Scientist: The target is ribonuclease VapC from Streptosporangiales: MIIDSSAIIAVINGEPEAIPFAHTIAANVCRISAVNYVEAAIVADNRGEAIRTAFDTLIDEMGLIIEPVTPHQARIARRAYQTYGKGNNSKAKLNMGDCFAYALAKDLDQPLLFKGEDFPHTDITPAQP

The starting binder is a nanobody, numbered sequentially along its chain: AVQLQASGGGFVQPGGSLRLSCAASGFLFRIFDMNWFRQAPGKEREFVSEILFVDGRTYYADSVKGRFTISRDNSKNTVYLQMNSLRAEDTATYYCAKPKRLRPSPNRPYYWGQGTQVTVSS

A model of the two together, with the target as the first chain:
């Protein structure tokens, strides 16, 4: 199962989705793109020392596999931005980070766990929380 | 740092009751299963009870089923063990525990609290 940064941030923030997301993560072998890991880490680091420490602990405790970006995934992410990107008037409005989550999920043929309305307008298979 | 502070132990007569509390800090309490274990002198630490975070489902060792009740309060970051109909064989140090991994696995590693002593004697 592939994890978007939006799902990790929802757990850290204690949003209503935190429990069902944590349950789904516990039930699966989970991977995150290195790009989405950094994206989530920046958000946590900007929230101060307590949140940064909780983020680092949680990444380890979730057992998330941080995946490198391959050239193949980079090409998928480029095409995803062309099709679904924020700047092309698409309903999906993916940012660059979203495109790498998309690319990892497509490359590995796995569902994506996310929060929000951007990915539902793509051909991505959503993970069931 | 993960902190688990168990309290509420003491001396009690057979057939009596005690309520243990475990105050937790340093982690996202609401998304972790919580556990009680116990260790009698000269014996290995043994499982007592578990409460799941997802739905509050509970599990018990056969030796305590029907006598002990685990519960949690996410607003207080606290897990409880209500112990009724206590027996001499329940004499042990009781530990609350937090799994180190969200994902269940065989031989799952835990963070341990400092234990609280329960002594059941006449």
């Amino acid at each position: 199962m592939i994890i978007d940064s939006s799902a990790i941030i929802a757990v850290i923030n204690g949003e209503p989705e935190a429990i069902p997301f944590a349950h789904t993560i516990a039930a699966n072998v989970c991977r995150i793109s290195a790009v989405n890991y950094v994206e989530a880490a920046i958000v946590a680091d900007n929230r101060g020392e307590a949140i940064r420490t909780a983020f680092d602990t949680l990444i380890d405790e979730m057992g998330l596999i941080i995946e490198p970006v391959t050239p193949h995934q980079a090409r998928i992410a480029r095409r995803a931005y062309q099709t679904y990107g924020k700047g092309n008037n698409s309903k999906a409005k993916l940012n660059m980070g979203d495109c790498f989550a998309y690319a990892l999920a497509k490359d590995l043929d796995q569902p994506l766990l996310f929060k929000g309305e951007d990915f539902p307008h793509t051909d991505i298979t959503p993970a069931q929380p | 740092a993960v902190q688990l502070q168990a309290s509420g132990g003491g001396f009690v007569q057979p057939g009596g009751s005690l309520r243990l509390s475990c105050a937790a800090s340093g982690f996202l309490f609401r998304i972790f299963d919580m556990n009680w274990f116990r260790q009698a002198p000269g014996k290995e630490r043994e499982f007592v009870s578990e409460i799941l975070f997802v739905d509050g489902r509970t599990y018990y060792a056969d030796s305590v089923k029907g006598r002990f009740t685990i519960s949690r309060d996410n607003s207080k970051n606290t897990v409880y063990l209500q112990m009724n109909s206590l027996r001499a064989e329940d004499t042990a140090t009781y530990y609350c525990a937090k799994p180190k991994r969200l994902r269940p696995s065989p031989n799952r590693p835990y963070y341990w609290g400092q234990g609280t002593q329960v002594t059941v004697s006449s």

Colleague: All structures and binding effects here are model predictions, not experimental findings.

Scientist: The first round changes the binder by Gly26Leu + Arg103Ser. Gly26 has no steady contact, while Arg103 rests against target Ala26. Is the pair deleterious to binding?

Colleague: No, it is predicted to be advantageous, and both changes are kept. Ser103 hydrogen-bonds to the backbone of target Ala26. Leu26 finds no lasting partner, but its neighbour Phe27 now meets target Ile51 and Ala54. Either change could be responsible.

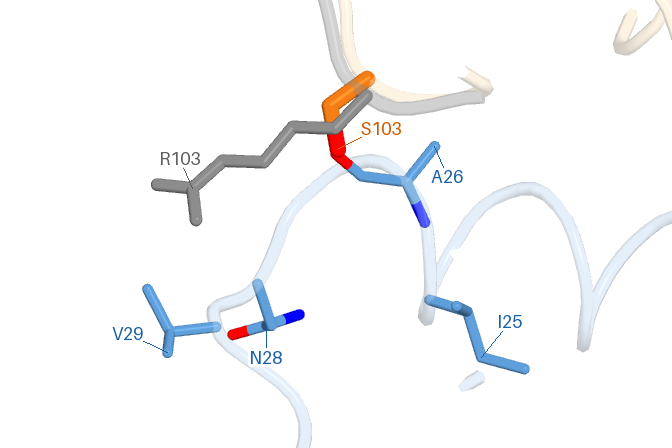
Arg103Ser near target Ala26, with the old side chain gray, the new one orange and target residues blue. In every panel, a dashed line is a polar contact in that particular model; a bond that most other predictions lack is treated as absent in the text.

Scientist: Binder Phe53 lies against target Ile19, Ala22 and His23, and binder Arg101 grazes target Asp60 and Glu61. Tell me plainly whether Phe53Tyr + Arg101Gly helps or harms.

Colleague: It harms predicted binding greatly and is dropped. The variant cannot be placed reliably on the target, so no contacts explain the loss.

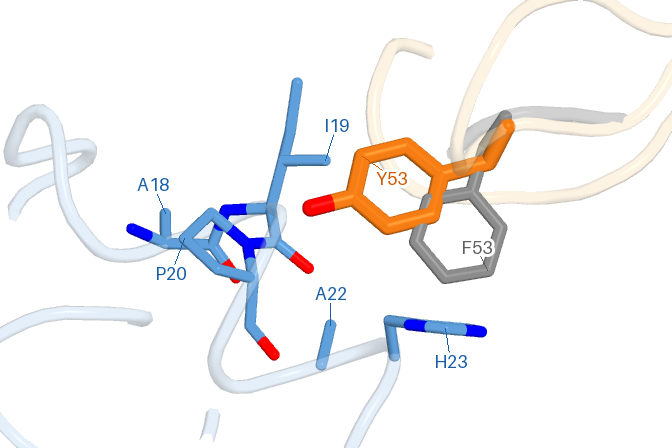
Phe53Tyr, overlaid on the earlier design's pose, beside target Ile19, Ala22 and His23.

Scientist: Binder Phe32 leans on target Glu61. Good or bad for binding: Phe32Tyr?

Colleague: Good, by prediction, and it is carried forward. Tyr32 keeps that contact and adds a hydrogen bond to target Glu61, probably because its hydroxyl suits the carboxylate. Elsewhere, binder Leu28 gains target Ile12, while binder Leu102 loses target Ala22.

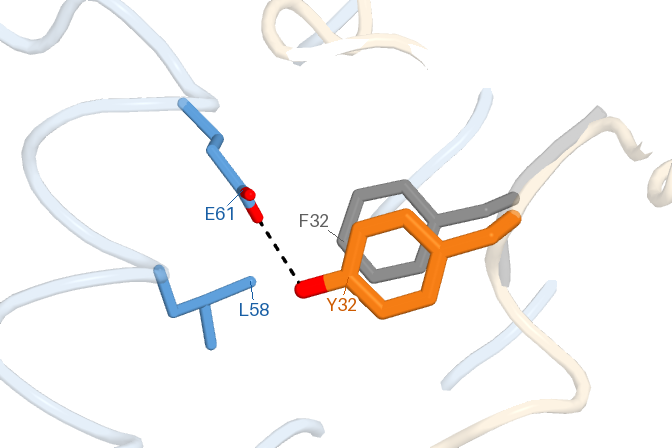
Phe32Tyr with target Leu58 and Glu61.

Scientist: Binder Arg101 now makes a salt bridge with target Asp60 and hydrogen-bonds to its backbone. What is the net effect of Arg101Gly alone?

Colleague: A large net loss in predicted binding, so arginine stays. Gly101 only brushes target Glu61, and contacts shift at binder Arg30 and Leu102. Losing the charge pair is the likely cause, and glycine may also loosen the CDR3 loop.

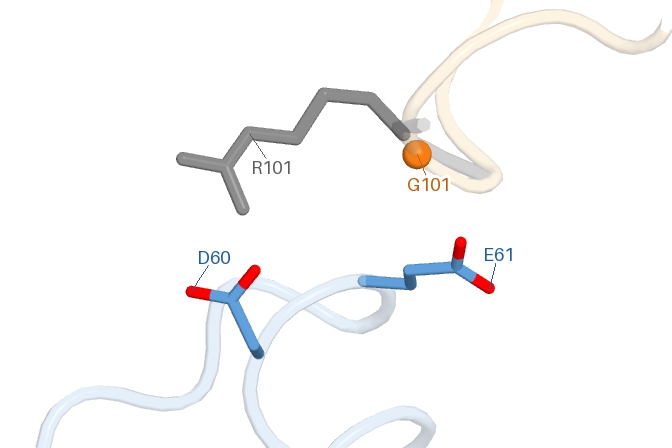
Arg101Gly with target Asp60 and Glu61.

Scientist: Binder Arg30 hydrogen-bonds to the backbone of target Gly14 and Glu15. What happens to affinity with Arg30Ser + Arg101Gly, which also replaces the partner of target Asp60?

Colleague: Predicted affinity falls steeply, and neither change is kept. Ser30 just skims target Ile19, as Gly101 does target Glu61. The glycine alone could account for the fall.

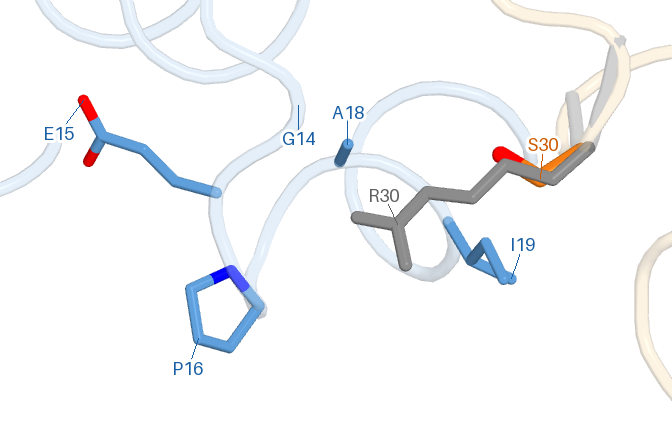
Arg30Ser near target Gly14, Glu15 and Ile19.

Scientist: Binder Leu28 nestles against target Val11 and Ile12. Is Leu28Ile deleterious?

Colleague: No, it is about neutral in the model, and leucine stays. Ile28 moves to target Ala54. Within the binder's CDR1, Leu26 and Ile31 gain contacts, while Phe27 loses its packing and Arg30 a hydrogen bond. These shifts may cancel out.

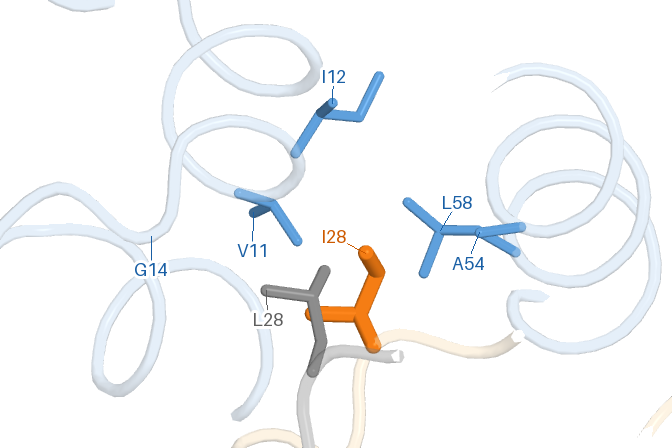
Leu28Ile among target Val11, Ile12 and Ala54.

Scientist: Back to binder Arg30, bonded to target Gly14 and Glu15. Tell me plainly whether Arg30Ser alone helps or harms.

Colleague: Neither, really, as computed, so the best design so far stands. Ser30 makes only glancing contact with target Ile19. The arginine's hydrogen bonds appear dispensable, which points to Arg101Gly as the trouble when the two are paired.

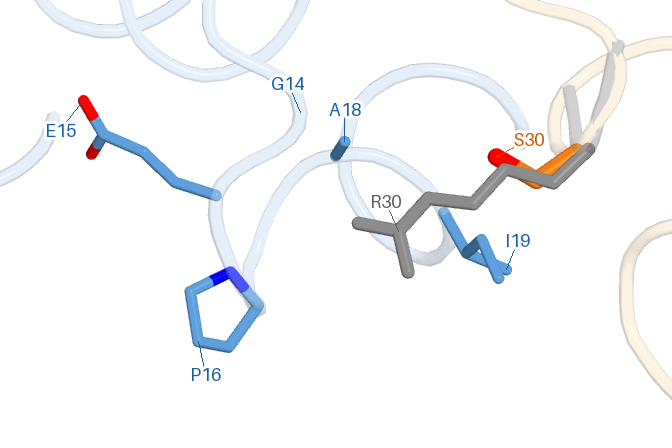
Arg30Ser beside target Gly14, Glu15 and Ile19.

Scientist: Binder Leu28 touches target Val11 and Ile12, and binder Leu102 lies against target Glu61, their backbones hydrogen-bonded. Good or bad: Leu28Ile + Leu102Tyr?

Colleague: Very bad for predicted binding, so it is set aside. Ile28 meets target Ile12 and Ala54. Tyr102 trades target Glu61 for Ala26 and Met62, and binder Ser103 loses its hydrogen bond. Since Leu28Ile alone is neutral, the bulky tyrosine probably pushes CDR3 off the target's backbone.

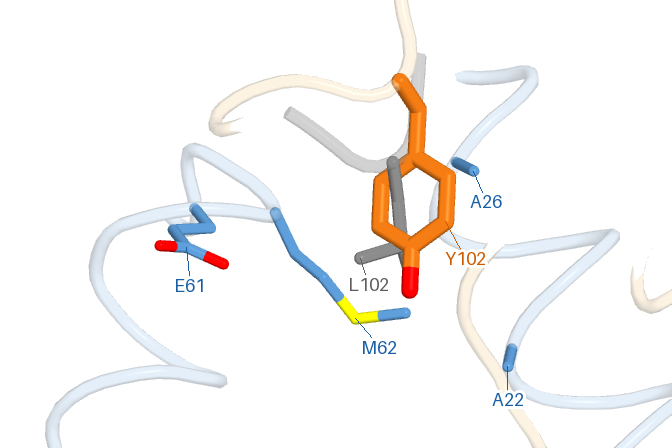
Leu102Tyr with target Ala26, Glu61 and Met62.

Scientist: With binder Leu102 still bonded to target Glu61, what is the net effect of Leu102Asp?

Colleague: A large predicted loss, and leucine remains. No dependable binding arrangement emerges. Plausibly, a negative charge is unwelcome beside the target's acidic Asp60 and Glu61.

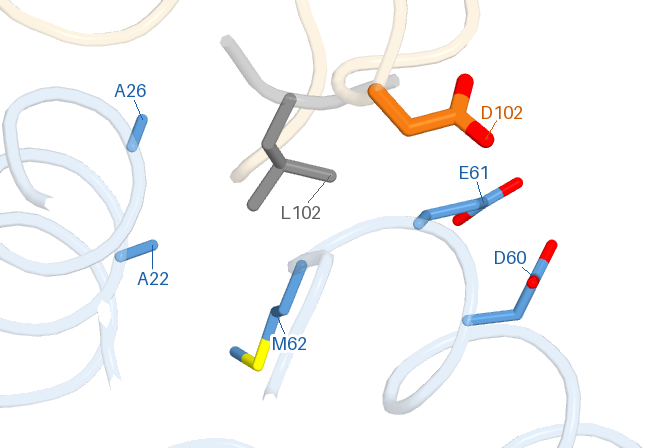
Leu102Asp, overlaid on the earlier design's pose, near target Asp60, Glu61 and Met62.

Scientist: Binder Tyr32 hydrogen-bonds to target Glu61, and binder Val54 touches target His23. What happens to affinity with Tyr32Gly + Val54Trp?

Colleague: It is expected to fall sharply, so both are discarded. The model cannot settle where this variant sits. Removing the tyrosine, crowding by tryptophan, or both could be to blame.

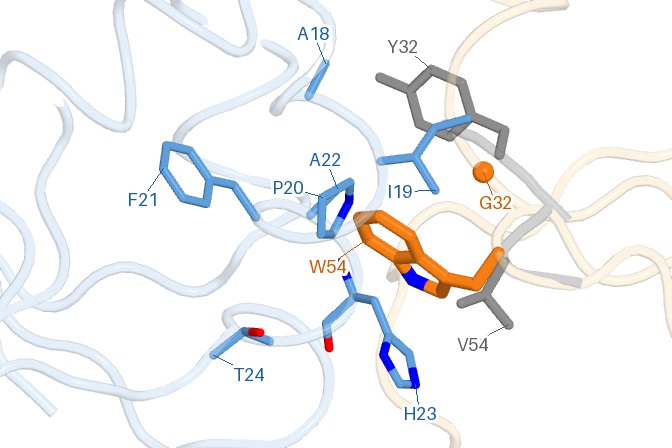
Tyr32Gly + Val54Trp, overlaid on the earlier design's pose, with target Ile19, Ala22 and His23.

Scientist: The next round is Arg30Asn, replacing the binder arginine that reaches the backbone of target Gly14 and Glu15. Is it deleterious?

Colleague: No, it is predicted to be roughly neutral, and arginine is retained. Asn30 rests on target Ile19 instead. As with serine, bonding to that target loop seems to matter little.

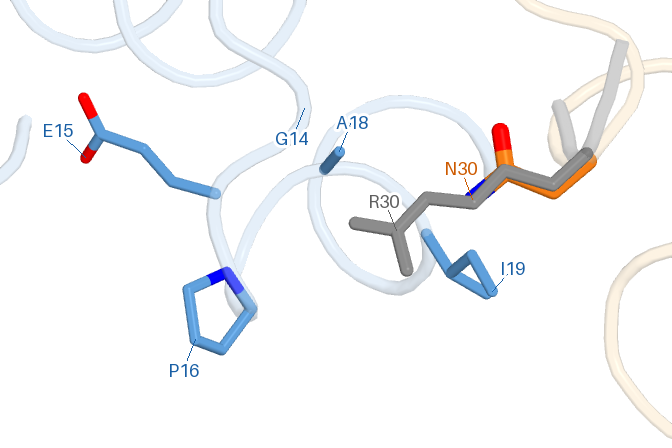
Arg30Asn near target Gly14, Glu15 and Ile19.

Scientist: Binder Lys98 forms a salt bridge with target Glu61. Tell me plainly whether Lys98Asn helps or harms.

Colleague: It harms modelled binding severely, so lysine stays. The variant's placement is too uncertain to read contacts from, but a short, uncharged asparagine presumably cannot replace the salt bridge.

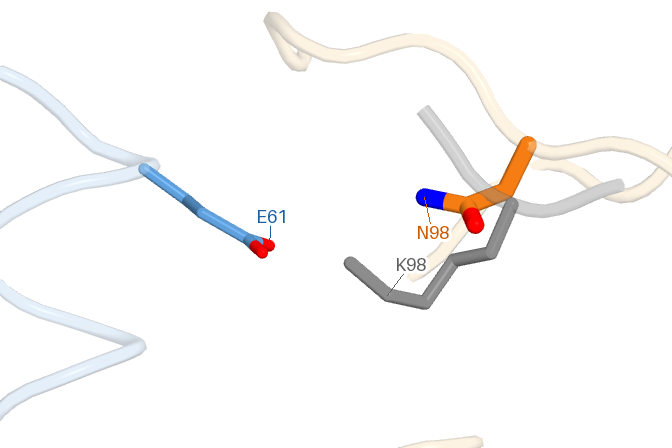
Lys98Asn with target Glu61.

Scientist: Binder Val54 sits against target His23. Good or bad for binding: Val54His?

Colleague: Good, in the prediction, and it joins the best design so far. His54 still touches target His23, and binder Arg30 gains contact with target Ile19. The two histidine rings may fit together more snugly, though the contacts don't establish that.

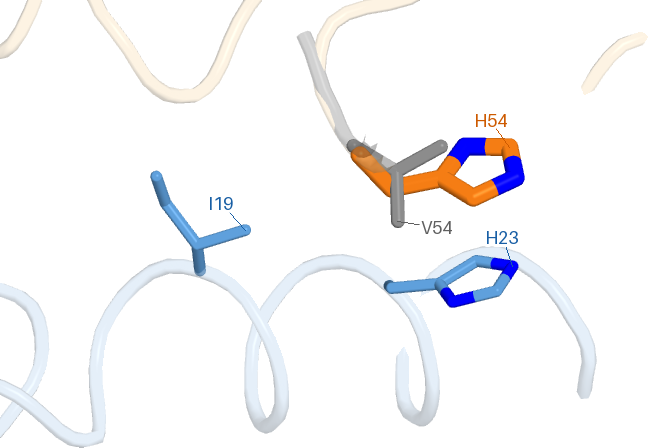
Val54His with target Ile19 and His23.

Scientist: Binder Phe27 covers target Ile51 and Ala54, and binder Phe53 spans target Ile19, Ala22 and His23. What is the net effect of Phe27Tyr + Phe53Met?

Colleague: A net loss in computed binding, so both phenylalanines stay. Tyr27 keeps its contacts and adds target Ile12, hydrogen-bonding to its backbone, and binder Leu102 picks up target Met62. Met53, however, lets go of target Ile19. Losing that ring may outweigh the gains, but neither change is tested alone.

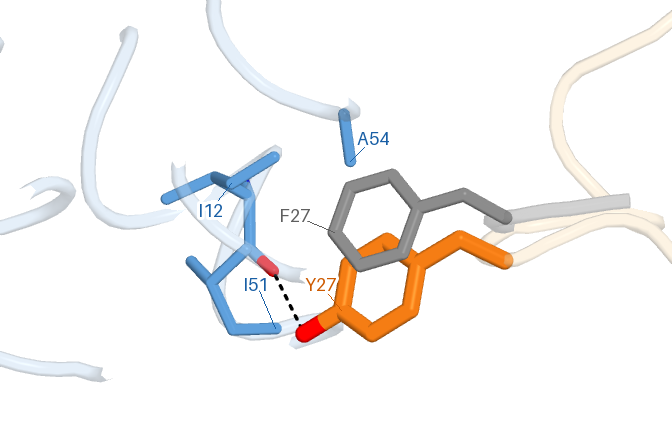
Phe27Tyr among target Ile12, Ile51 and Ala54.

Scientist: Binder His54 contacts target His23, and binder Arg101 pairs with target Asp60. What happens to affinity with His54Leu + Arg101Tyr?

Colleague: Predicted affinity drops a long way, and the pair is rejected. Leu54 still meets target His23, while Tyr101 lies against target Glu61 with no salt bridge. That missing charge fits the Arg101Gly result, although losing histidine may contribute.

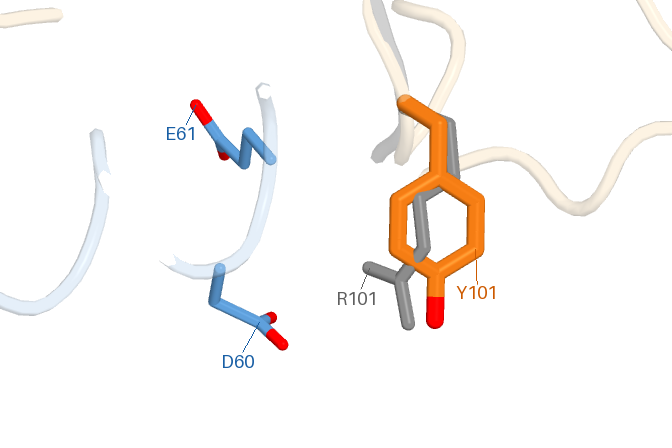
Arg101Tyr with target Asp60 and Glu61.

Scientist: Binder Pro99 makes only faint contact with target Glu61. Is Pro99Lys deleterious?

Colleague: Yes, strongly so in the model, and proline stays. Lys99 finds no stable partner, binder Arg30 loses target Ile19, and binder Ser103 loses its bond to target Ala26. Proline's rigidity probably helps shape CDR3.

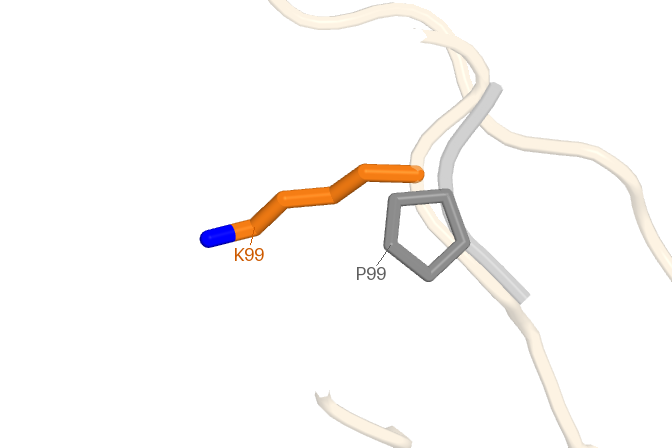
Pro99Lys, with no target residue close enough to be drawn.

Scientist: Which design is best overall?

Colleague: The one carrying Gly26Leu + Phe32Tyr + Val54His + Arg103Ser. It is predicted to bind far better than the start, with moderate confidence in its interface: AVQLQASGGGFVQPGGSLRLSCAASLFLFRIYDMNWFRQAPGKEREFVSEILFHDGRTYYADSVKGRFTISRDNSKNTVYLQMNSLRAEDTATYYCAKPKRLSPSPNRPYYWGQGTQVTVSS

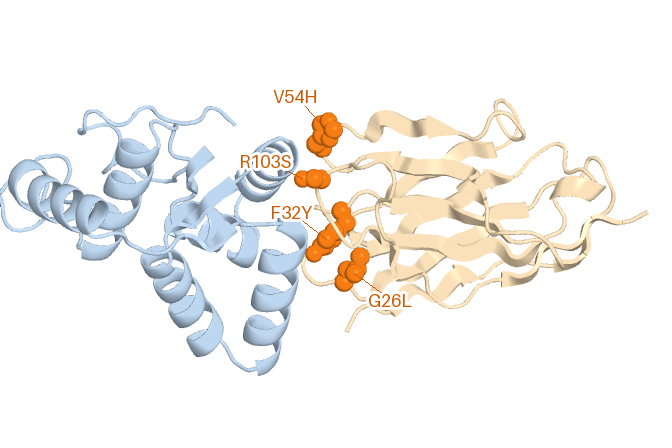
The final complex, with the target pale blue, the binder pale orange and side chains that differ from the start as orange spheres.

Scientist: What does this target want from a binder?

Colleague: Above all, the predictions favor partners for the target's acidic pair: positive Arg101 for target Asp60, and positive Lys98 plus hydrogen-bonding Tyr32 for target Glu61. They also favor a CDR3 that bonds to the target's backbone through binder Leu102 and a small, polar Ser103, probably supported by Pro99.

Along the target's helices, they favor rings and hydrophobic side chains. Binder Ile31, Phe53 and His54 together cover target Ile19, Ala22 and His23, while binder Phe27 and Leu28 cover target Val11, Ile12, Ile51 and Ala54.

Binder position 30 tolerates serine or asparagine. The predictions argue against removing the binder's positive charge at 98 or 101, putting an acid or probably a bulky ring at 102, and trading Pro99 for lysine, even with an acidic patch nearby.